Scientist: The surface our nanobody covers is mostly helical, with exposed hydrophobic side chains beside a glutamate and a short loop. It belongs to an ANR family transcriptional regulator from Salmonella enterica.

The target sequence is: MRTDKKMESFIYYANLASNAERAKRFSLAEDLWNKAALYSSNGYNIEWAYNRMSFCKKQKDLIFYQTS

The starting nanobody is: EVQLVESGGGLVQAGGSLRLSCAASGSTFNSLLSRWYRQAPGKQRELVASILNTGSAAYVDSVKGRFTISRDNAENTLYLQMNSLKPEDTAVYYCWDYYYGGGGKAYWGQGTQVTVSS

Structure prediction before any mutation:
């Protein structure tokens, strides 16, 4: 039985977000980093996930301008 | 130093509504993640709702559709709108906030009592 649901949820979403980011699926990665931040109980992890979310948002916006 | 002060608690009949507020005071406010927790007598403190500075929110299943977390960044105030209240919502409600660049430290309010009578 899992004993720290918040910790497992952060790791789960952070791993998915990292995979999506490496695959340059920045819209998906942004959403997953958002969830990682929401479920983290550690301030350092909250900031890390938020910073990665912001990075992915910028990358998503750059691709949009290039293709529109 | 940041201080968090809850208000808006009280006694309410089942089915009623309350709006809790959590005002932040101190240095310039740069909230990243805000939460409401609650603790009933003899029980563990439990997460109720979270909101990120982007407006994205999450809720525990028992309050989904009834409670709404929101934040007014201009006023440095966190809110919890509680509708369709049930006796099992009776608890001390605490606000919690993590500030960007906070070095791993979050802040807690002192709590406000919510009592829902049947």
């Amino acid at each position: 039985m899992r004993t720290d649901k918040k910790m497992e949820s952060f790791i789960y979403y952070a791993n998915l977000a990292s995979n999506a980011e490496r695959a340059k699926r920045f819209s998906l990665a942004e959403d997953l980093w958002n969830k990682a931040a929401l479920y983290s109980s550690n301030g350092y992890n909250i900031e890390w996930a938020y910073n990665r979310m912001s990075f992915c948002k910028k990358q998503k916006d750059l691709i949009f301008y290039q293709t529109s | 130093e940041v201080q968090l002060v809850e208000s808006g608690g009280g006694l309410v009949q089942a089915g009623g509504s309350l709006r809790l507020s959590c005002a932040a005071s101190g240095s310039t406010f740069n909230s990243l993640l805000s939460r409401w927790y609650r603790q009933a007598p003899g029980k563990q403190r439990e997460l109720v709702a979270s909101i990120l500075n982007t407006g994205s929110a999450a809720y525990v299943d028992s309050v989904k559709g009834r409670f709404t977390i929101s934040r007014d960044n201009a006023e440095n105030t966190l809110y919890l709108q509680m509708n369709s209240l049930k006796p099992e919502d009776t608890a001390v409600y605490y606000c919690w906030d993590y500030y960007y660049g906070g070095g791993g430290k979050a802040y807690w309010g002192q709590g406000t009592q919510v009592t829902v009578s049947s």

How do they meet?

Colleague: Numbering each chain sequentially, without an antibody scheme, the binder's CDR1 and CDR2 loops lay L32, L33 and L52 against a patch including target A37, L38, I46 and Y50. Binder R35 hydrogen-bonds to the backbone of target L38 and S40, while CDR3 gathers around target E47. These structures, like every outcome here, are computed rather than measured.

Scientist: Each candidate edits the incumbent, the best binder so far. Does Y98Q+G101F help or hurt?

Colleague: It hurts badly in the prediction, leaving no reliable pose. In CDR3, Y98 rests on target G43, I46 and E47, and both it and the G101 backbone hydrogen-bond to that glutamate. Glutamine probably cannot replace the ring's broad contact, though a bulky residue at 101 could also interfere.

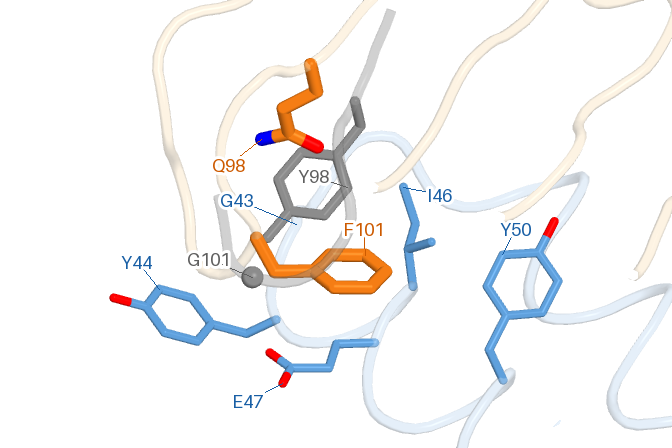
Y98Q+G101F near target G43, Y44, I46, E47 and Y50, with old side chains gray, new ones orange and target residues blue. The close-ups each come from a single predicted structure, whose polar contacts are dashed; the text counts only contacts that most of the models share.

Scientist: What's the verdict on N53W+G101K?

Colleague: Favourable: predicted binding improves, making this the incumbent. In CDR2, N53 reaches only target Y50, whereas tryptophan spans target A37, Y50 and M53. Binder K101 keeps the backbone bond to target E47. Binder L52 and T54 gain contacts with target N34, while Y100 loses its bond to target N51. Broader hydrophobic coverage may explain the gain, but neither edit is tested alone.

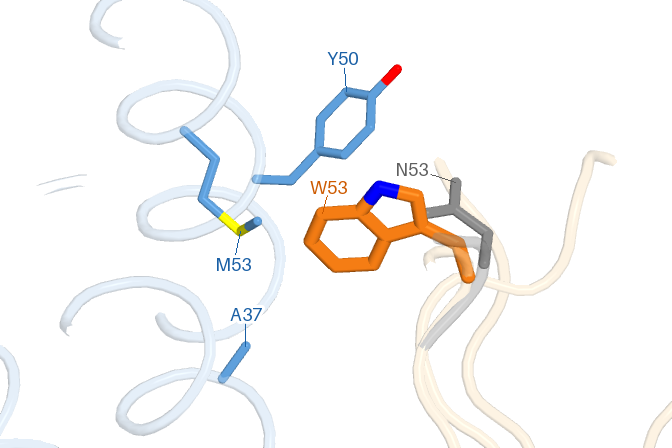
N53W beside target A37, Y50 and M53.

Scientist: True or false: relative to the incumbent, S50M+L52I would favour binding.

Colleague: False; it is predicted to disfavour binding strongly, and the binder cannot be placed with confidence. In CDR2, S50 grazes target L38, and L52 lies against target N34, A37 and L38. Methionine may crowd that spot, or isoleucine's branch near the backbone may spoil the fit.

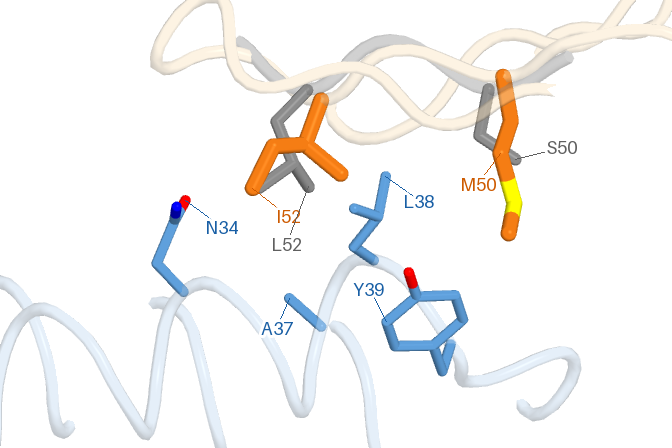
S50M+L52I near target N34, A37, L38 and Y39.

Scientist: Does L33Q+T54I help or hurt?

Colleague: It hurts predicted binding severely, and no dependable complex emerges. L33 in CDR1 sits against target I46, and T54 in CDR2 hydrogen-bonds to target N34. The pair makes a greasy contact polar and removes a hydroxyl from a polar one, so either could be responsible.

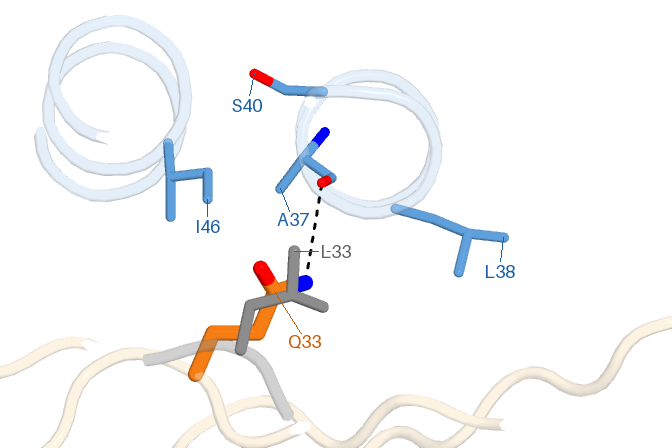
L33Q among target A37, L38, S40 and I46.

Scientist: What's the verdict on S50F+L52P?

Colleague: Unfavourable, with much weaker binding expected and no settled pose. Phenylalanine puts a large ring where serine just reaches target L38. Proline removes the leucine covering target N34, A37 and L38, and its restricted backbone may distort CDR2.

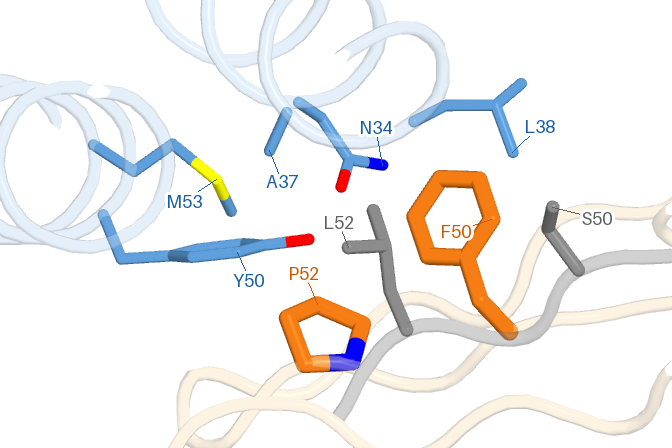
S50F+L52P near target N34, A37, L38, Y50 and M53.

Scientist: True or false: L52E+G104R would improve on the incumbent.

Colleague: False; modelled binding is far worse, with the placement uncertain. Burying glutamate against target A37 and L38 would probably be costly. In CDR3, G104 skims target G43 and Y44, where there may be no room for arginine.

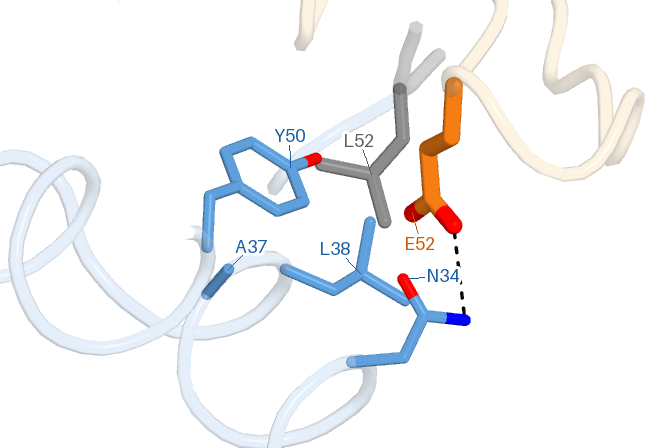
L52E beside target N34, A37, L38 and Y50.

Scientist: Does L33F+W96V help or hurt?

Colleague: It hurts, though the prediction still gives a pose. F33 keeps target I46 and adds L38, but V96 in CDR3 loses tryptophan's light touch on target S41 and I46. Binder Y98 leaves target E47 for the backbone of target S41. Binder R35 also meets S41 but loses its bond to the target L38 backbone. Those lost bonds may outweigh the added packing.

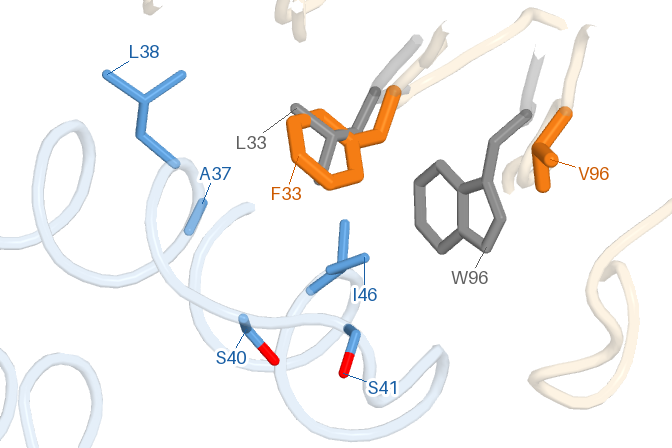
L33F+W96V near target A37, L38, S40, S41 and I46.

Scientist: What's the verdict on Y98F+G103M?

Colleague: Very unfavourable in the prediction, with no trustworthy arrangement. Phenylalanine keeps the ring but lacks the hydroxyl that can bond to target E47. Further along CDR3, G103 bonds through its backbone to target Y44, and methionine might disturb that turn. The hydroxyl is therefore only one suspect.

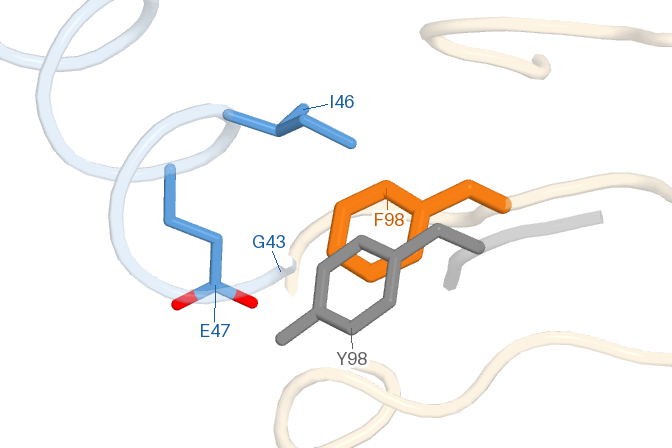
Y98F beside target G43, I46 and E47.

Scientist: True or false: Y98L+G104Y would favour binding.

Colleague: False; computed binding falls sharply and the pose is unresolved. Leucine offers target G43, I46 and E47 neither a flat ring nor a side-chain hydrogen bond. Tyrosine at 104 adds bulk beside target G43 and Y44, which may compound the problem.

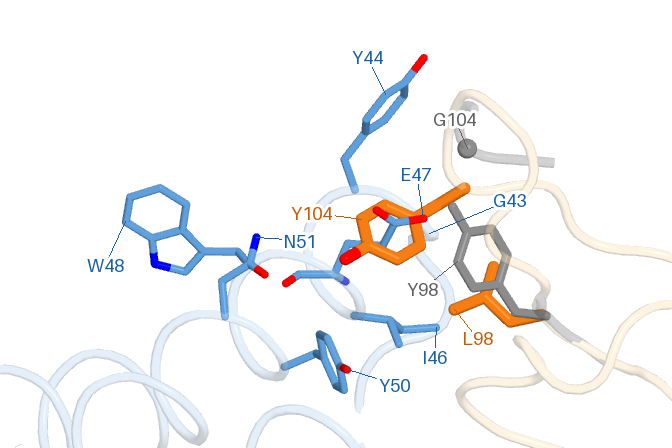
Y98L+G104Y laid onto the earlier design's pose, near target G43, Y44, I46 and E47.

Scientist: Does S50T+W53L help or hurt?

Colleague: Neither; predicted binding is about the same, so the incumbent stays. Threonine, one methyl larger than serine, settles against target L38, while leucine retains only a brush with target Y50. Binder L52 shifts from target N34 and L38 toward target M53, and T54 loses its bond to target N34. Gains may offset losses, but tryptophan is evidently dispensable in this combination.

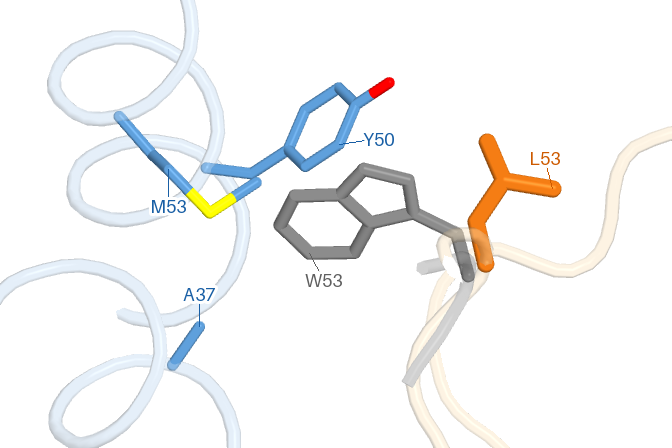
W53L beside target A37, Y50 and M53.

Scientist: What's the verdict on L52V+G104T?

Colleague: Unfavourable, with far weaker predicted binding and no clear docking position. Valine is hydrophobic but may be too short to cover target N34, A37 and L38 as leucine does. Threonine could also deny position 104 a backbone shape that glycine adopts easily.

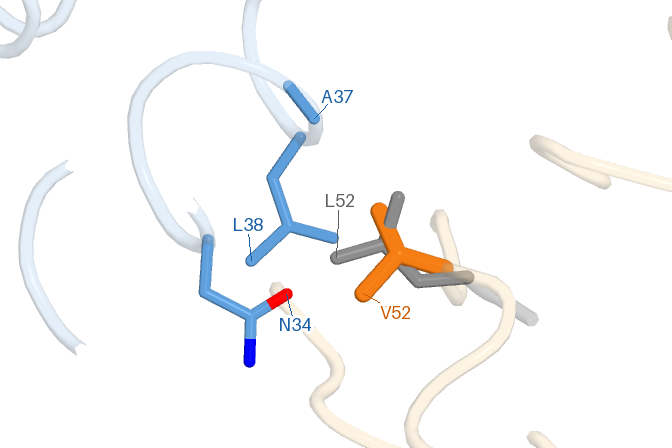
L52V beside target N34, A37 and L38.

Scientist: True or false: W53M+G104W would strengthen binding.

Colleague: False; it is expected to weaken it greatly, and no convincing complex forms. Methionine replaces the ring lying across target A37, Y50 and M53. Since leucine is tolerated there alongside S50T, I lean toward blaming tryptophan at 104, close to target G43 and Y44.

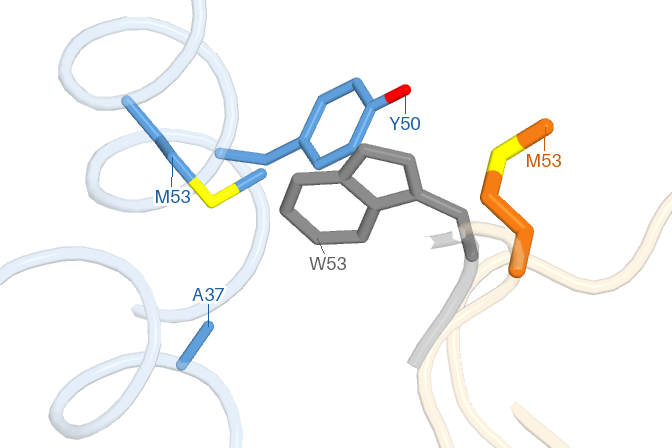
Binder W53M beside target A37, Y50 and M53.

Scientist: Does G103S help or hurt?

Colleague: Neither, according to the prediction, and it isn't carried forward. Serine keeps glycine's backbone hydrogen bond to target Y44. That bond needs no particular side chain, which may be why a small one is accepted without benefit.

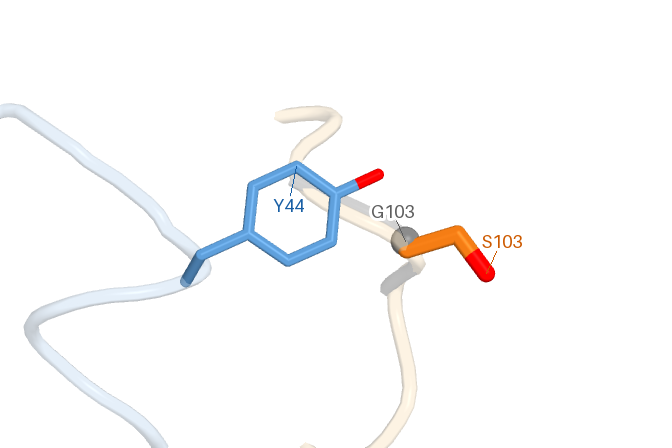
G103S beside target Y44.

Scientist: What's the verdict on W96L+Y98G?

Colleague: Strongly unfavourable for modelled binding, with no assured pose. Glycine strips away the side chain covering target G43, I46 and E47, while leucine shrinks the one brushing target S41 and I46. Losing both rings probably leaves this part of CDR3 poorly supported.

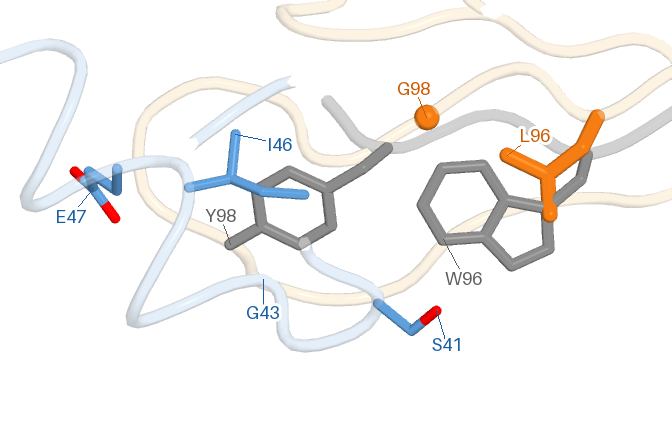
W96L+Y98G near target S41, G43, I46 and E47.

Scientist: True or false: L33I+T54V would favour binding.

Colleague: False; the prediction is far worse and cannot place the binder reliably. Both edits roughly preserve size. However, isoleucine changes the shape presented to target I46, and valine has no hydroxyl to offer target N34. Either subtle difference might matter.

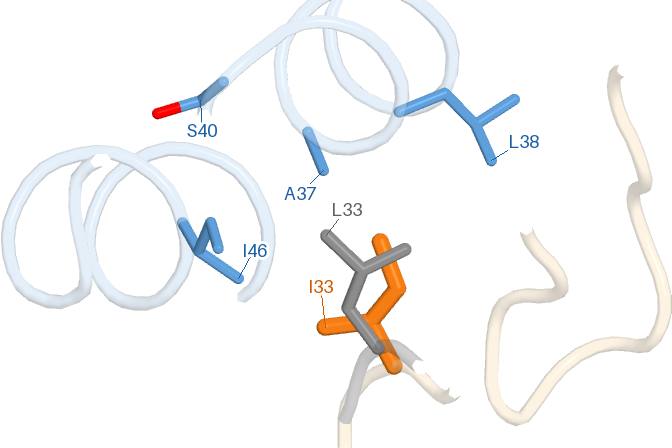
L33I among target A37, L38, S40 and I46.

Scientist: Does A106T help or hurt?

Colleague: It helps predicted binding and joins the incumbent. Alanine at this CDR3 position has no consistent target contact, whereas threonine lightly meets target S41 and G43. Binder Y100 gains packing against target E47, but T54 and S56 lose their bonds to target N34, and G102 its bond to target E47. The lone edit earns the credit, though these contacts don't clearly explain why.

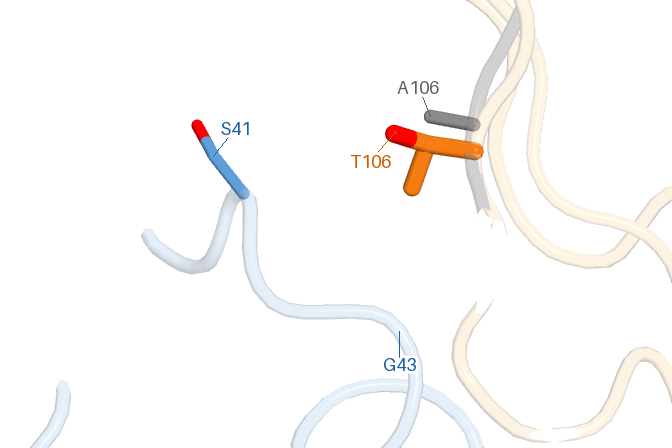
A106T beside target S41 and G43.

Scientist: What's the verdict on A57F+K105R?

Colleague: Favourable: computed binding improves, and both edits are kept. In CDR2, F57 just reaches target L38, where alanine makes no lasting contact. Binder A58 now rests on that leucine too, and T54 and S56 regain their bonds to target N34. Neither lysine nor arginine at 105 in CDR3 steadily touches the target. Better seating of CDR2 is plausible, though the edits' contributions cannot be separated.

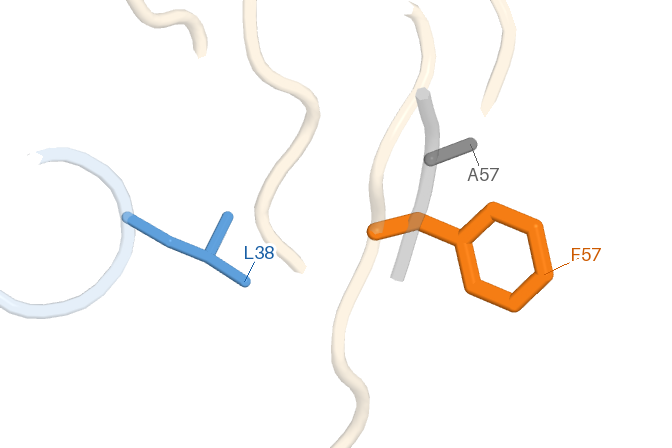
A57F beside target L38.

Scientist: True or false: Y100I+G104H would improve on this incumbent.

Colleague: False; predicted binding drops steeply, leaving the pose in doubt. In CDR3, Y100 lies against target E47 and Y50, and isoleucine removes that aromatic face. Histidine may also crowd target G43 and Y44 where glycine fits.

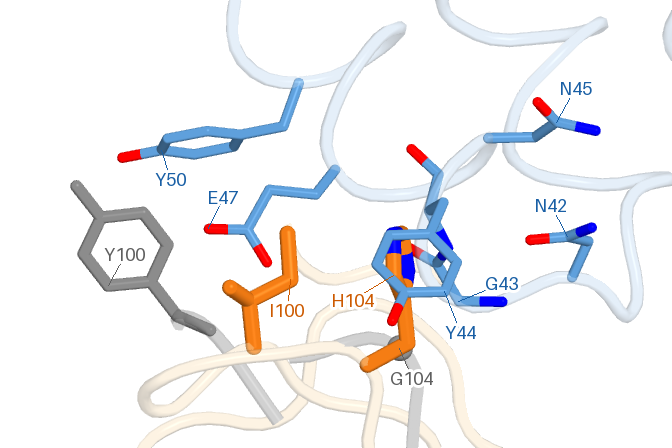
Y100I+G104H laid onto the earlier design's pose, near target G43, Y44, E47 and Y50.

Scientist: Does Y99P+G103S help or hurt?

Colleague: Neither; expected binding is essentially unchanged, so the incumbent stands. Proline at 99 grazes target E47 just as tyrosine does, and S103 preserves the backbone bond to target Y44. This particular CDR3 ring seems to contribute little.

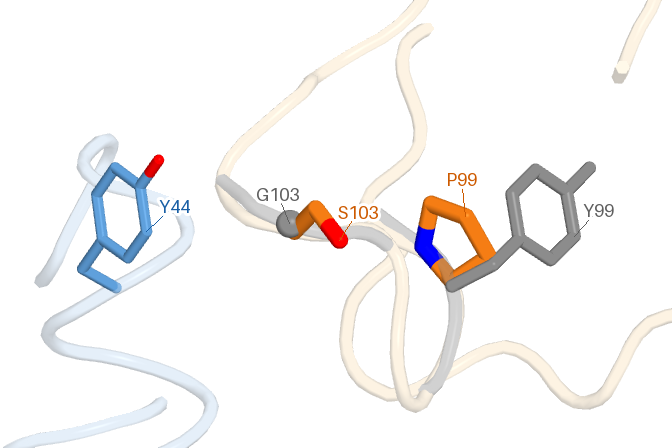
Y99P+G103S with target Y44.

Scientist: Which design is best overall?

Colleague: The one carrying N53W+A57F+G101K+K105R+A106T. It is predicted to bind far better than the start, with moderate confidence in the interface.

Its sequence is: EVQLVESGGGLVQAGGSLRLSCAASGSTFNSLLSRWYRQAPGKQRELVASILWTGSFAYVDSVKGRFTISRDNAENTLYLQMNSLKPEDTAVYYCWDYYYKGGGRTYWGQGTQVTVSS

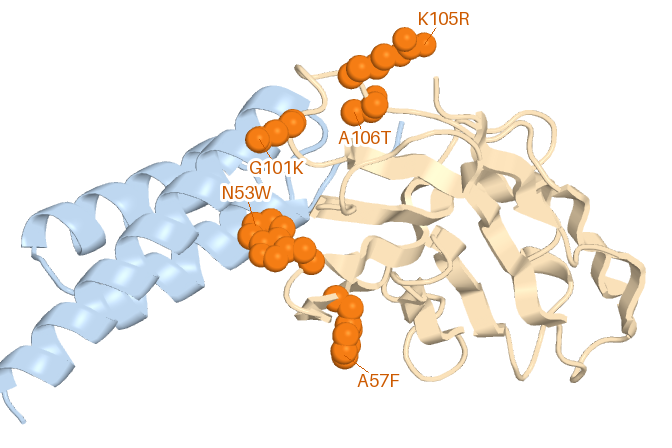
The whole final complex, with the target pale blue, the binder pale orange and side chains that differ from the start as orange spheres.

Scientist: So what does this target want from a binder?

Colleague: The predictions favour well-fitted hydrophobic packing bordered by hydrogen bonds. Binder leucines 32, 33 and 52 cover target A37, L38, I46 and Y50. Tryptophan at 53 extends that coverage, though leucine with S50T does about as well. Around the edge, binder R35 bonds to target L38, S40 and S41, and the small polar T54 and S56 to target N34.

In CDR3, they favour tyrosines at 98 and 100 against target E47, with backbone bonds from binder 101 to target E47 and from a small residue at 103 to target Y44. Threonine at 106 helps, as does F57 paired with R105.

They argue against bulky residues at binder 50 and against replacing binder L33, L52, T54, W96, Y98 or G104, even with similar residues. Each warning comes from paired edits, so the blame on any single position remains an inference.